# Mutations in a minibinder against a Clostridioides difficile FemA/FemB family protein

The target was a FemA/FemB family peptidoglycan bridge formation glycyltransferase from Clostridioides difficile.

Target sequence: ETVLELSKYKEDILANFKYSKRRDFKYSLKNNLTFKRLYSDEDIVCFFNLLSNCLDSKGAKVIHSVEELLEFKNNRLKDIVEFYAVYIDDIMICGSMVFNFQERVYHTQYLASNSTYNKYYPMIFLYYNLIKDALERNFKYLSFGISTLNRGKYLDEGLATFKEGFGSSAICNRTYYKNINK

Starting binder sequence: SIYERIERVIEVFAEFYGVDPEDVDVRFTRNDDSVRVTITAISESSGEEVEFSIILPFEEGDTFSLN

Modelled complex:
């Protein structure tokens, strides 16, 4: 639904952020945060626990078991699924599972954070680094996902406002959605 | 082709949500340089509607028609 067109970020990622997001990112740099891609099963289990705790606090559950996520990463969707996280010291404090479509589009399918650490601005640090990684790999779009329970209605409105602060645009034409699946 | 890329998105959705790819509803919205693919299905395990939407850029030589 909300998409970053990455060509607009090529010269200066932060120039496209709203002021509050640039300020928050600057503060995040003071917190000795690290960003890394997760490859090991142990790190994926850690991410699963973070995600599960995050969803539990919202009255929801992960639709997959940790074993299913490992199966996606290692086998069934290994060319698609990528995991990223932010650490302070050796503590994983936020992360994302993304779909990589053909080295052209990132889609953030899951986002998780430990709210105890929100004061370190880890989510904006995560997104800055995802955008940077996507630019370095010549991706075209970074898409914010809406694949949650229908009753959950795409996380919440605070997240939608957060995503808009990165300079996202709604790419939408009026087209009739008729009988395409025959 | 763009159709092969669309099919891959459908396959990923079906694998991720454990649904039959023939049981999904797929809708398209075309822009000048891209197509938005929206996929919905009813999850058998929860009975709830799941939805996925992604924008795919056209590459050189792609043609796409909404008939």
């Amino acid at each position: 639904e909300t998409v970053l067109e990455l060509s607009k970020y090529k010269e200066d990622i932060l120039a496209n952020f709203k002021y509050s997001k640039r300020r928050d990112f600057k503060y995040s740099l003071k917190n000795n945060l690290t960003f890394k891609r997760l490859y090991s099963d142990e790190d994926i289990v850690c991410f699963f626990n973070l995600l599960s705790n995050c969803l539990d606090s919202k009255g929801a559950k992960v639709i997959h078991s940790v074993e299913e996520l490992l199966e996606f990463k290692n086998n069934r969707l290994k060319d698609i699924v990528e995991f990223y996280a932010v650490y302070i010291d050796d503590i994983m404090i936020c992360g994302s599972m993304v779909f990589n479509f053909q080295e052209r589009v990132y889609h953030t399918q899951y986002l998780a954070s430990n709210s105890t650490y929100n004061k370190y601005y880890p989510m904006i640090f995560l997104y800055y680094n995802l955008i940077k990684d996507a630019l370095e790999r010549n991706f075209k779009y970074l898409s914010f996902g809406i694949s949650t329970l229908n009753r959950g209605k795409y996380l919440d409105e605070g997240l939608a406002t957060f995503k808009e602060g990165f300079g996202s645009s709604a790419i939408c034409n009026r087209t009739y959605y008729k009988n395409i699946n025959k | 082709s763009i159709y092969e890329r669309i099919e891959r998105v459908i396959e990923v959705f079906a694998e991720f949500y454990g649904v039959d790819p023939e049981d999904v509803d797929v809708r398209f919205t075309r822009n000048d340089d891209s197509v938005r693919v929206t996929i919905t299905a009813i999850s058998e395990s929860s009975g709830e509607e799941v939805e996925f939407s992604i924008i795919l850029p056209f590459e050189e030589g792609d043609t796409f028609s909404l008939n």

All structures and outcomes below were computed rather than measured, and real binding may differ.

## 1. Candidate 1

R8M+R36I+E48Y was predicted to be tolerated, with no real gain, so the starting design remained the parent sequence. Binder position 8, in the helix, exchanged contact with target Ile80 for contact with Phe101 and Gln102. Binder Tyr48 still lay against target Arg151 but could not form the glutamate's salt bridge, suggesting that this charge pair was dispensable. Position 36 touched the target only lightly as either residue.

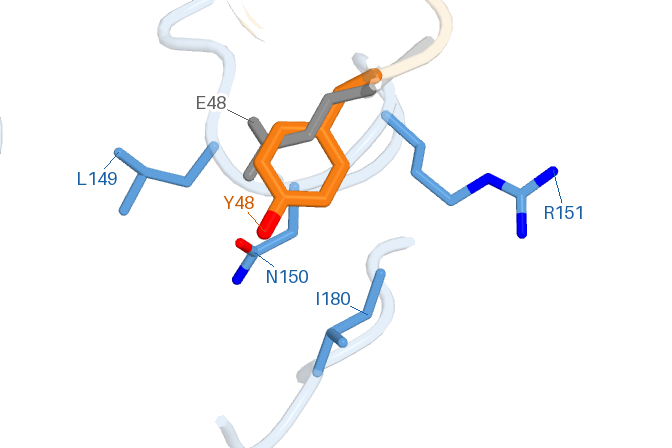
E48Y beside target Arg151, with the old side chain in gray, the new one in orange and target residues in blue. Here and below, any dashes link polar atoms that lie close in one sampled model; the description keeps to bonds found in a majority of the models.

## 2. Candidate 2

S53L+I54V+L56D, all in the binder's third strand, was predicted to weaken binding greatly and was discarded. Shortening binder Ile54 to valine loosened its contact with target Phe101, Val105 and His107, while Leu53, like the serine, only grazed the target. Binder Asp56 placed a charge near target Val105, at the edge of a hydrophobic patch. That may have been costly, although the mutations were not tested separately.

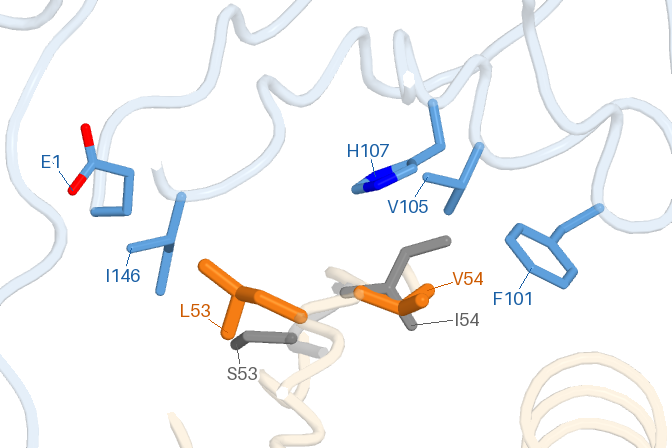
I54V and S53L near target Phe101, Val105, His107 and Ile146.

## 3. Candidate 3

E51D+F52H was predicted to bind more weakly, leaving the parent sequence unchanged. Binder Phe52 had rested against target Phe99, Phe101 and His107, whereas the smaller, more polar histidine only brushed His107 and Gln109. Lost hydrophobic contact was the likelier cause, since position 51 hardly reached the target with either acidic residue.

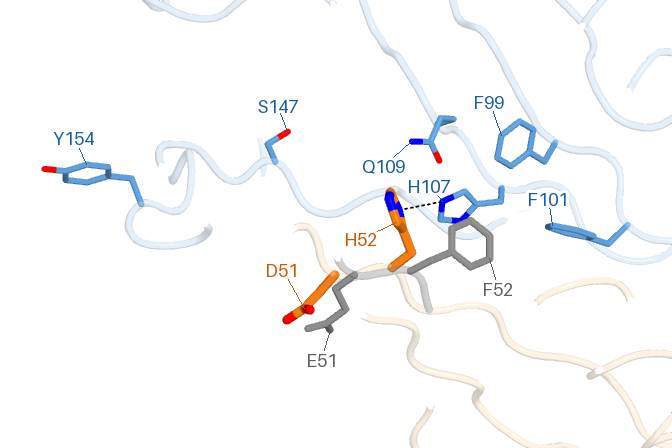
F52H and E51D with target Phe99, Phe101, His107 and Gln109.

## 4. Candidate 4

R5A+E51R was predicted to strengthen binding and became the parent sequence. Binder Arg5 had lain against target Gln102, while Ala5 sat against target Arg104, which also gained backbone hydrogen bonds with binder Ser1 and Pro57. Removing a long, positive side chain may have let Arg104 settle against the binder. Binder Arg51 made only glancing contact with target Tyr176, so its contribution was unclear.

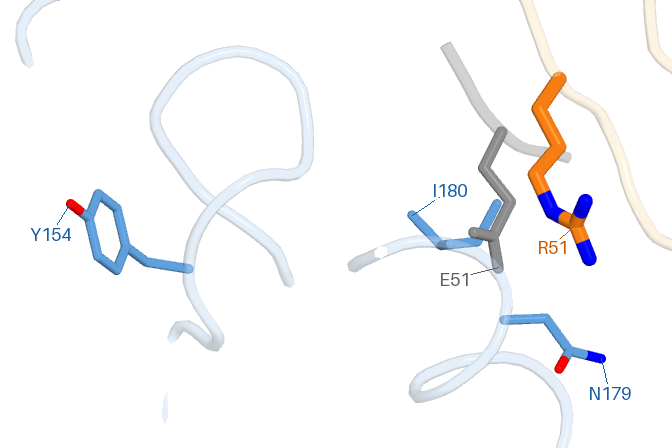
E51R with target Tyr154, Asn179 and Ile180.

## 5. Candidate 5

E11K+V12A+I54V was predicted to bind more tightly and was carried forward as the parent sequence. Binder Glu11 had made no stable contact, but Lys11 lay along target Leu77 and Ile80 and hydrogen-bonded to the backbone of Arg76. Binder Ala12 retained the valine's contacts with target Ile80, Phe99 and Phe101. Its smaller size may have let the helix sit closer, as binder Glu4 and Arg8 gained hydrogen bonds to target Gln102 and the Asp79 backbone, respectively.

Binder Val54 kept only target Phe101 as a partner. Its presence here suggested that I54V alone did not account for the outcome of candidate 2.

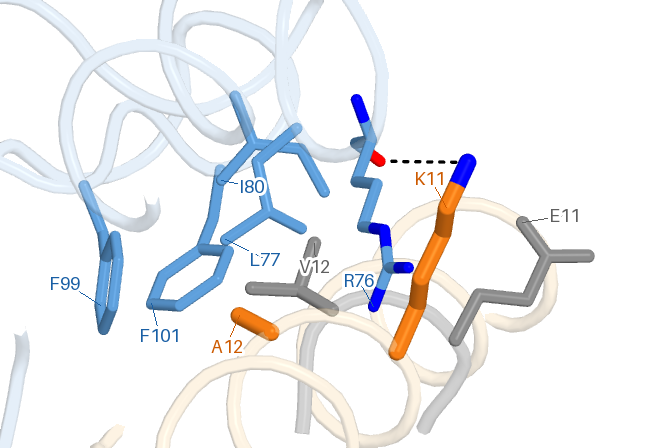
V12A and E11K against target Arg76, Leu77, Ile80, Phe99 and Phe101.

## 6. Candidate 6

E49D+E59L left predicted binding essentially unchanged and was not adopted. Binder position 49 had no stable target contact before or after. In the loop following the third strand, Leu59 kept the glutamate's contact with target Arg104 and also reached Lys140, plausibly along the nonpolar stems of those side chains. Binder Lys11 lost its hydrogen bond to target Arg76 without an evident net penalty.

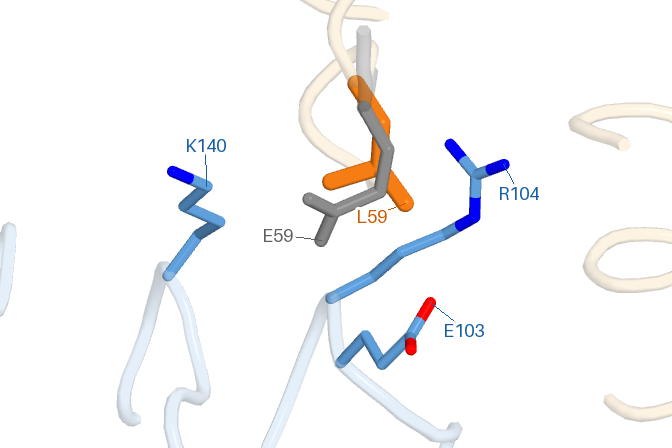
E59L beside target Glu103, Arg104 and Lys140.

## 7. Candidate 7

F28W+V35S+F52S was predicted to be damaging, and the parent sequence was kept. Binder Ser52 was too short to reach target Phe99, Phe101 or His107. In the first strand, Trp28 gave up the phenylalanine's contact with target Ile180 and merely grazed Lys178 and Asn179. Either loss of hydrophobic contact could explain the result. Binder Val35 had only brushed target Asn173, and serine made no lasting contact.

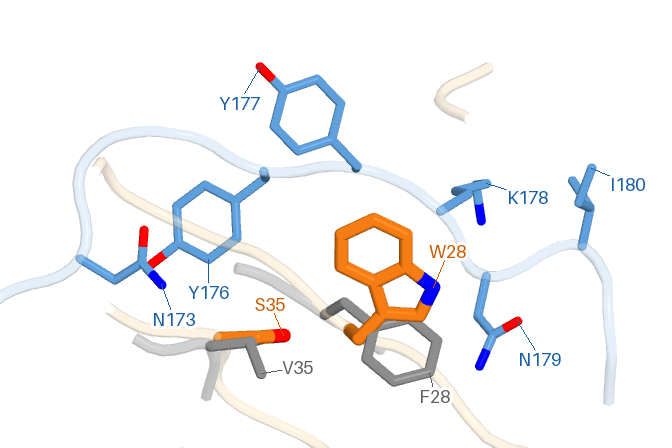
F28W and V35S near target Asn173 and the segment from Tyr176 to Ile180.

## 8. Candidate 8

Binding was predicted to weaken with R8F+D62N, which was dropped. Binder Phe8 touched target Ile80, Phe101 and Gln102 but could not donate the arginine's hydrogen bond to the Asp79 backbone. Neutral Asn62 lost the salt bridge between binder Asp62 and target Arg104, and the binder's first two residues also lost their hold on that arginine. Because R8M had been tolerated in an earlier background, the loosening around Arg104 may have mattered more.

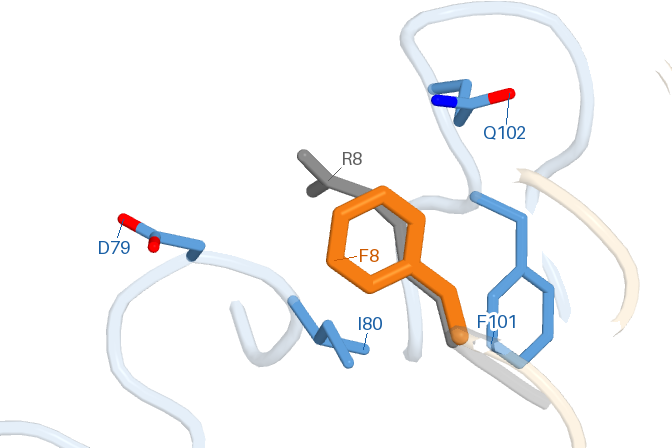
R8F with target Asp79, Ile80, Phe101 and Gln102.

## 9. Candidate 9

I39P+F52L+E59L was predicted to be tolerated but did not displace the parent sequence. Binder Leu52 retained contact with target His107, though not with Phe99 or Phe101. Compared with histidine and serine, leucine may have preserved enough nonpolar bulk at this site. Binder Leu59 again touched target Arg104 and Lys140, and position 39 stayed out of the interface.

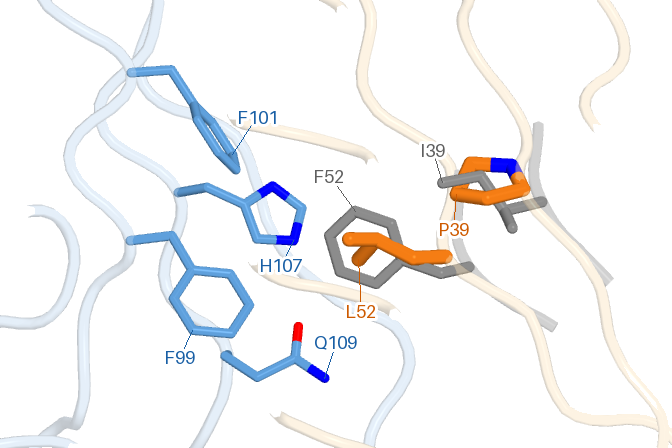
F52L and I39P, with target Phe99, Phe101, His107 and Gln109.

## 10. Candidate 10

F52L+I55L was predicted to bind about as well as the parent sequence, which was retained. Binder Leu52 again rested on target His107 alone. Leu55 lost the isoleucine's contact with target Glu1 but kept Tyr141 and Ile171, consistent with a hydrophobic site that accepted either isomer.

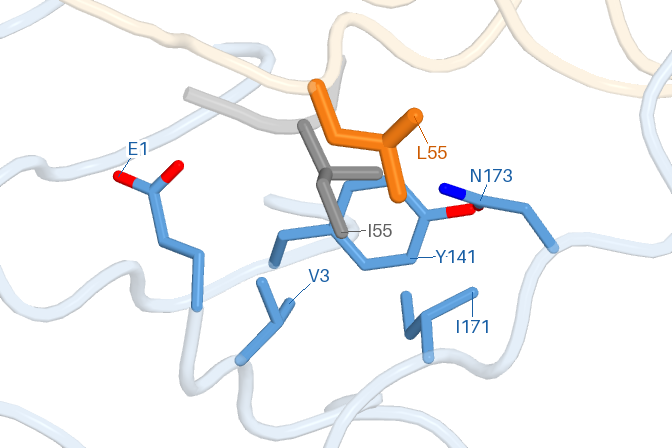
I55L with target Glu1, Val3, Tyr141 and Ile171.

## 11. Candidate 11

E15D+Y17R+F58L was predicted to weaken binding and was set aside. Binder Asp15 preserved the salt bridge to target Arg76 and the contact with Leu77, and Arg17 touched target Ile63 as the tyrosine had. Position 58 remained marginal. The contacts did not explain the decline, although aspartate generally stabilizes a helix less than glutamate does.

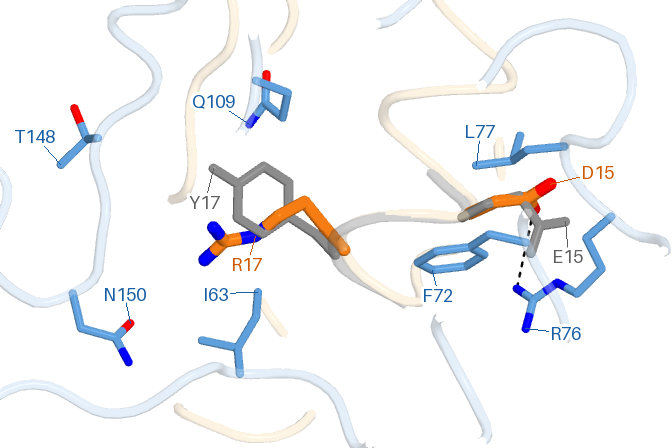
E15D and Y17R near target Ile63, Phe72, Arg76 and Leu77.

## 12. Candidate 12

A5L+R36Y was predicted to bind more weakly, so the parent sequence stood. Binder Leu5 reached target Phe101 and still touched Gln102, but lost the alanine's backbone hydrogen bond to Gln102 and its contact with Arg104. Binder Ser1 and Ile2 also disengaged from that arginine, suggesting that bulk at position 5 crowded the site. In the second strand, Tyr36 lost the hydrogen bond from binder Arg36 to the target Ile171 backbone and the contact with Asn173, which may also have contributed.

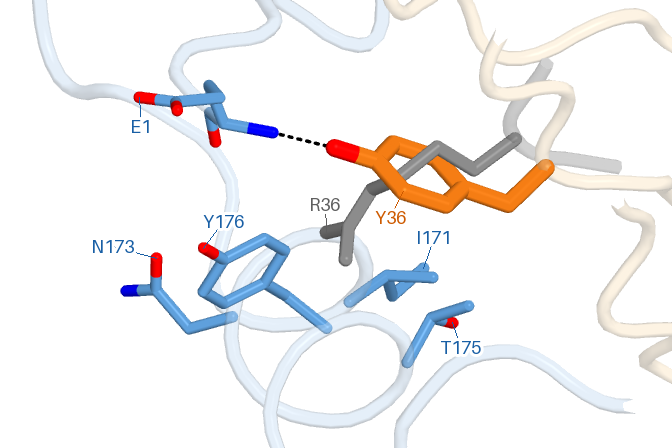
R36Y with target Glu1, Ile171, Asn173 and Thr175.

## 13. Candidate 13

E4S+A12L+E22Y was predicted to be severely damaging and was not kept. Binder Leu12 added target Leu77 to the alanine's partners, yet binder Ala5 lost its packing against target Gln102 and Arg8 lost its hydrogen bond to Asp79. The larger side chain may have wedged the helix outward. Binder Ser4 still hydrogen-bonded to target Gln102, though without the glutamate's packing, and position 22 remained peripheral.

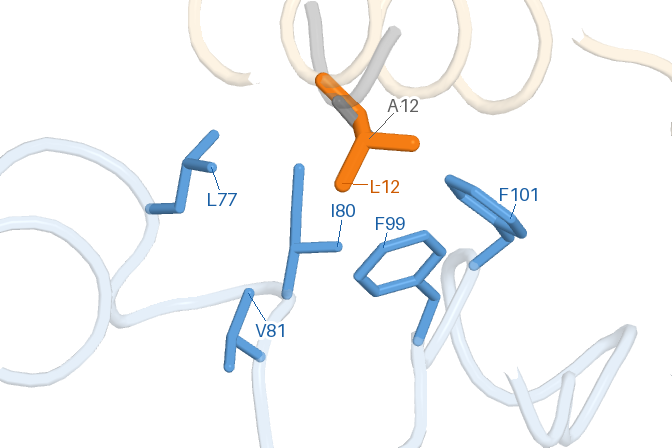
A12L among target Leu77, Ile80, Val81, Phe99 and Phe101.

## 14. Candidate 14

A large loss of binding was predicted for E22N+F28E+D62W, which was rejected. None of the new side chains held a stable target contact. Charged Glu28 abandoned hydrophobic target Ile180, and Trp62 could not replace the aspartate's salt bridge with target Arg104. These losses probably outweighed the change at binder position 22, which had only skimmed target Asn181.

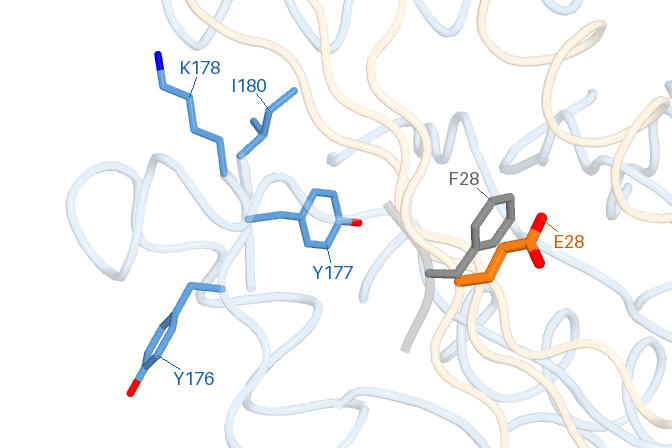
F28E near target Tyr176, Tyr177, Lys178 and Ile180.

## 15. Candidate 15

F16Y+F28M+R51L was predicted to bind far more weakly, and the parent sequence stayed in place. Binder Phe16 had been enclosed by target Ile63, His64, Met97, Phe99, Gln109 and Tyr110, with a backbone hydrogen bond to His64. Tyr16 lost all of these and touched target Glu68 instead, suggesting that the pocket could not accommodate the added hydroxyl. Binder Met28 left target Ile180 for Lys178 and a backbone hydrogen bond with Tyr176, while Leu51 barely reached the target.

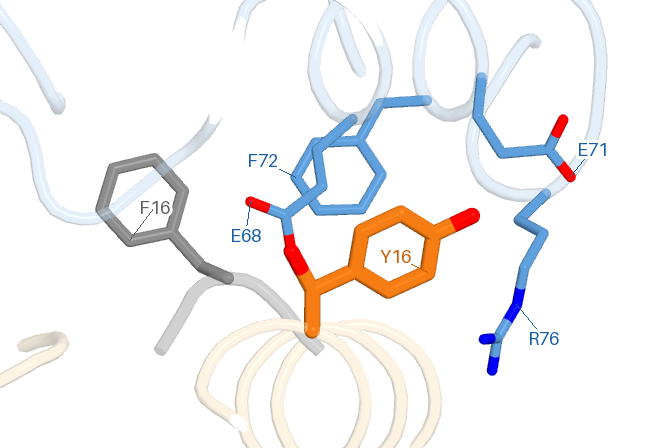
F16Y with target Glu68, Glu71, Phe72 and Arg76, the parent binder being superimposed on the candidate's pose.

## 16. Candidate 16

E4R+E49K+P57E was predicted to weaken binding sharply and was discarded. Binder Glu57 formed a salt bridge with target Lys140 and kept the backbone hydrogen bond to Arg104, but lost the proline's packing against Arg104 and Val105. The rigid, nonpolar ring may have been worth more than the new charge pair. Binder Arg4 also lost the glutamate's hydrogen bond to target Gln102, while position 49 again made no contact.

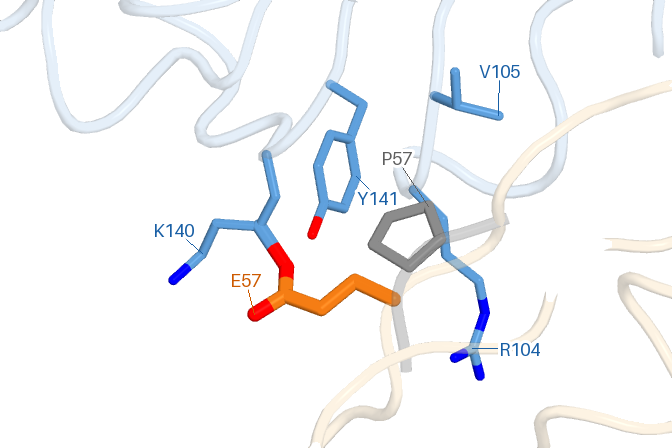
P57E with target Arg104, Val105, Lys140 and Tyr141.

## Final design and preferences of the target

Candidate 5, carrying R5A+E11K+V12A+E51R+I54V, was the best design. It had a confidently modelled interface and was predicted to bind far more tightly than the starting design.

Final binder sequence: SIYEAIERVIKAFAEFYGVDPEDVDVRFTRNDDSVRVTITAISESSGEEVRFSVILPFEEGDTFSLN

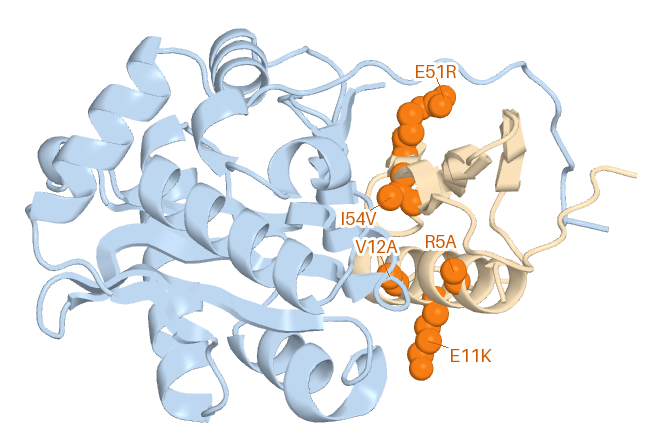
The final complex, with the target in pale blue, the binder in pale orange and side chains that differ from the start as orange spheres.

Because mutations always came in groups, the preferences at single positions were inferred. The predictions favored a hydrophobic center, with binder Phe16 in the pocket around target Met97 and Phe99, and phenylalanine or leucine at position 52 beside target His107. They also favored binder Phe28 against target Ile180, isoleucine or leucine at position 55 against target Tyr141 and Ile171, and Pro57 against target Val105.

Along the binder helix, the predictions favored alanine at positions 5 and 12, with Glu4, Arg8, Lys11 and Glu15 reaching target Gln102, Asp79 and Arg76. An acidic residue at binder position 62 appeared to suit target Arg104, whereas position 59 accepted glutamate or leucine.

The predictions argued against bulk at binder positions 5 and 12, tyrosine at 16, polar residues at 52, charge at 56 or 57, and replacement of Phe28 or Asp62. Overall, they favored a closely seated helix with its hydrophobic contacts intact and its polar partners at the rim.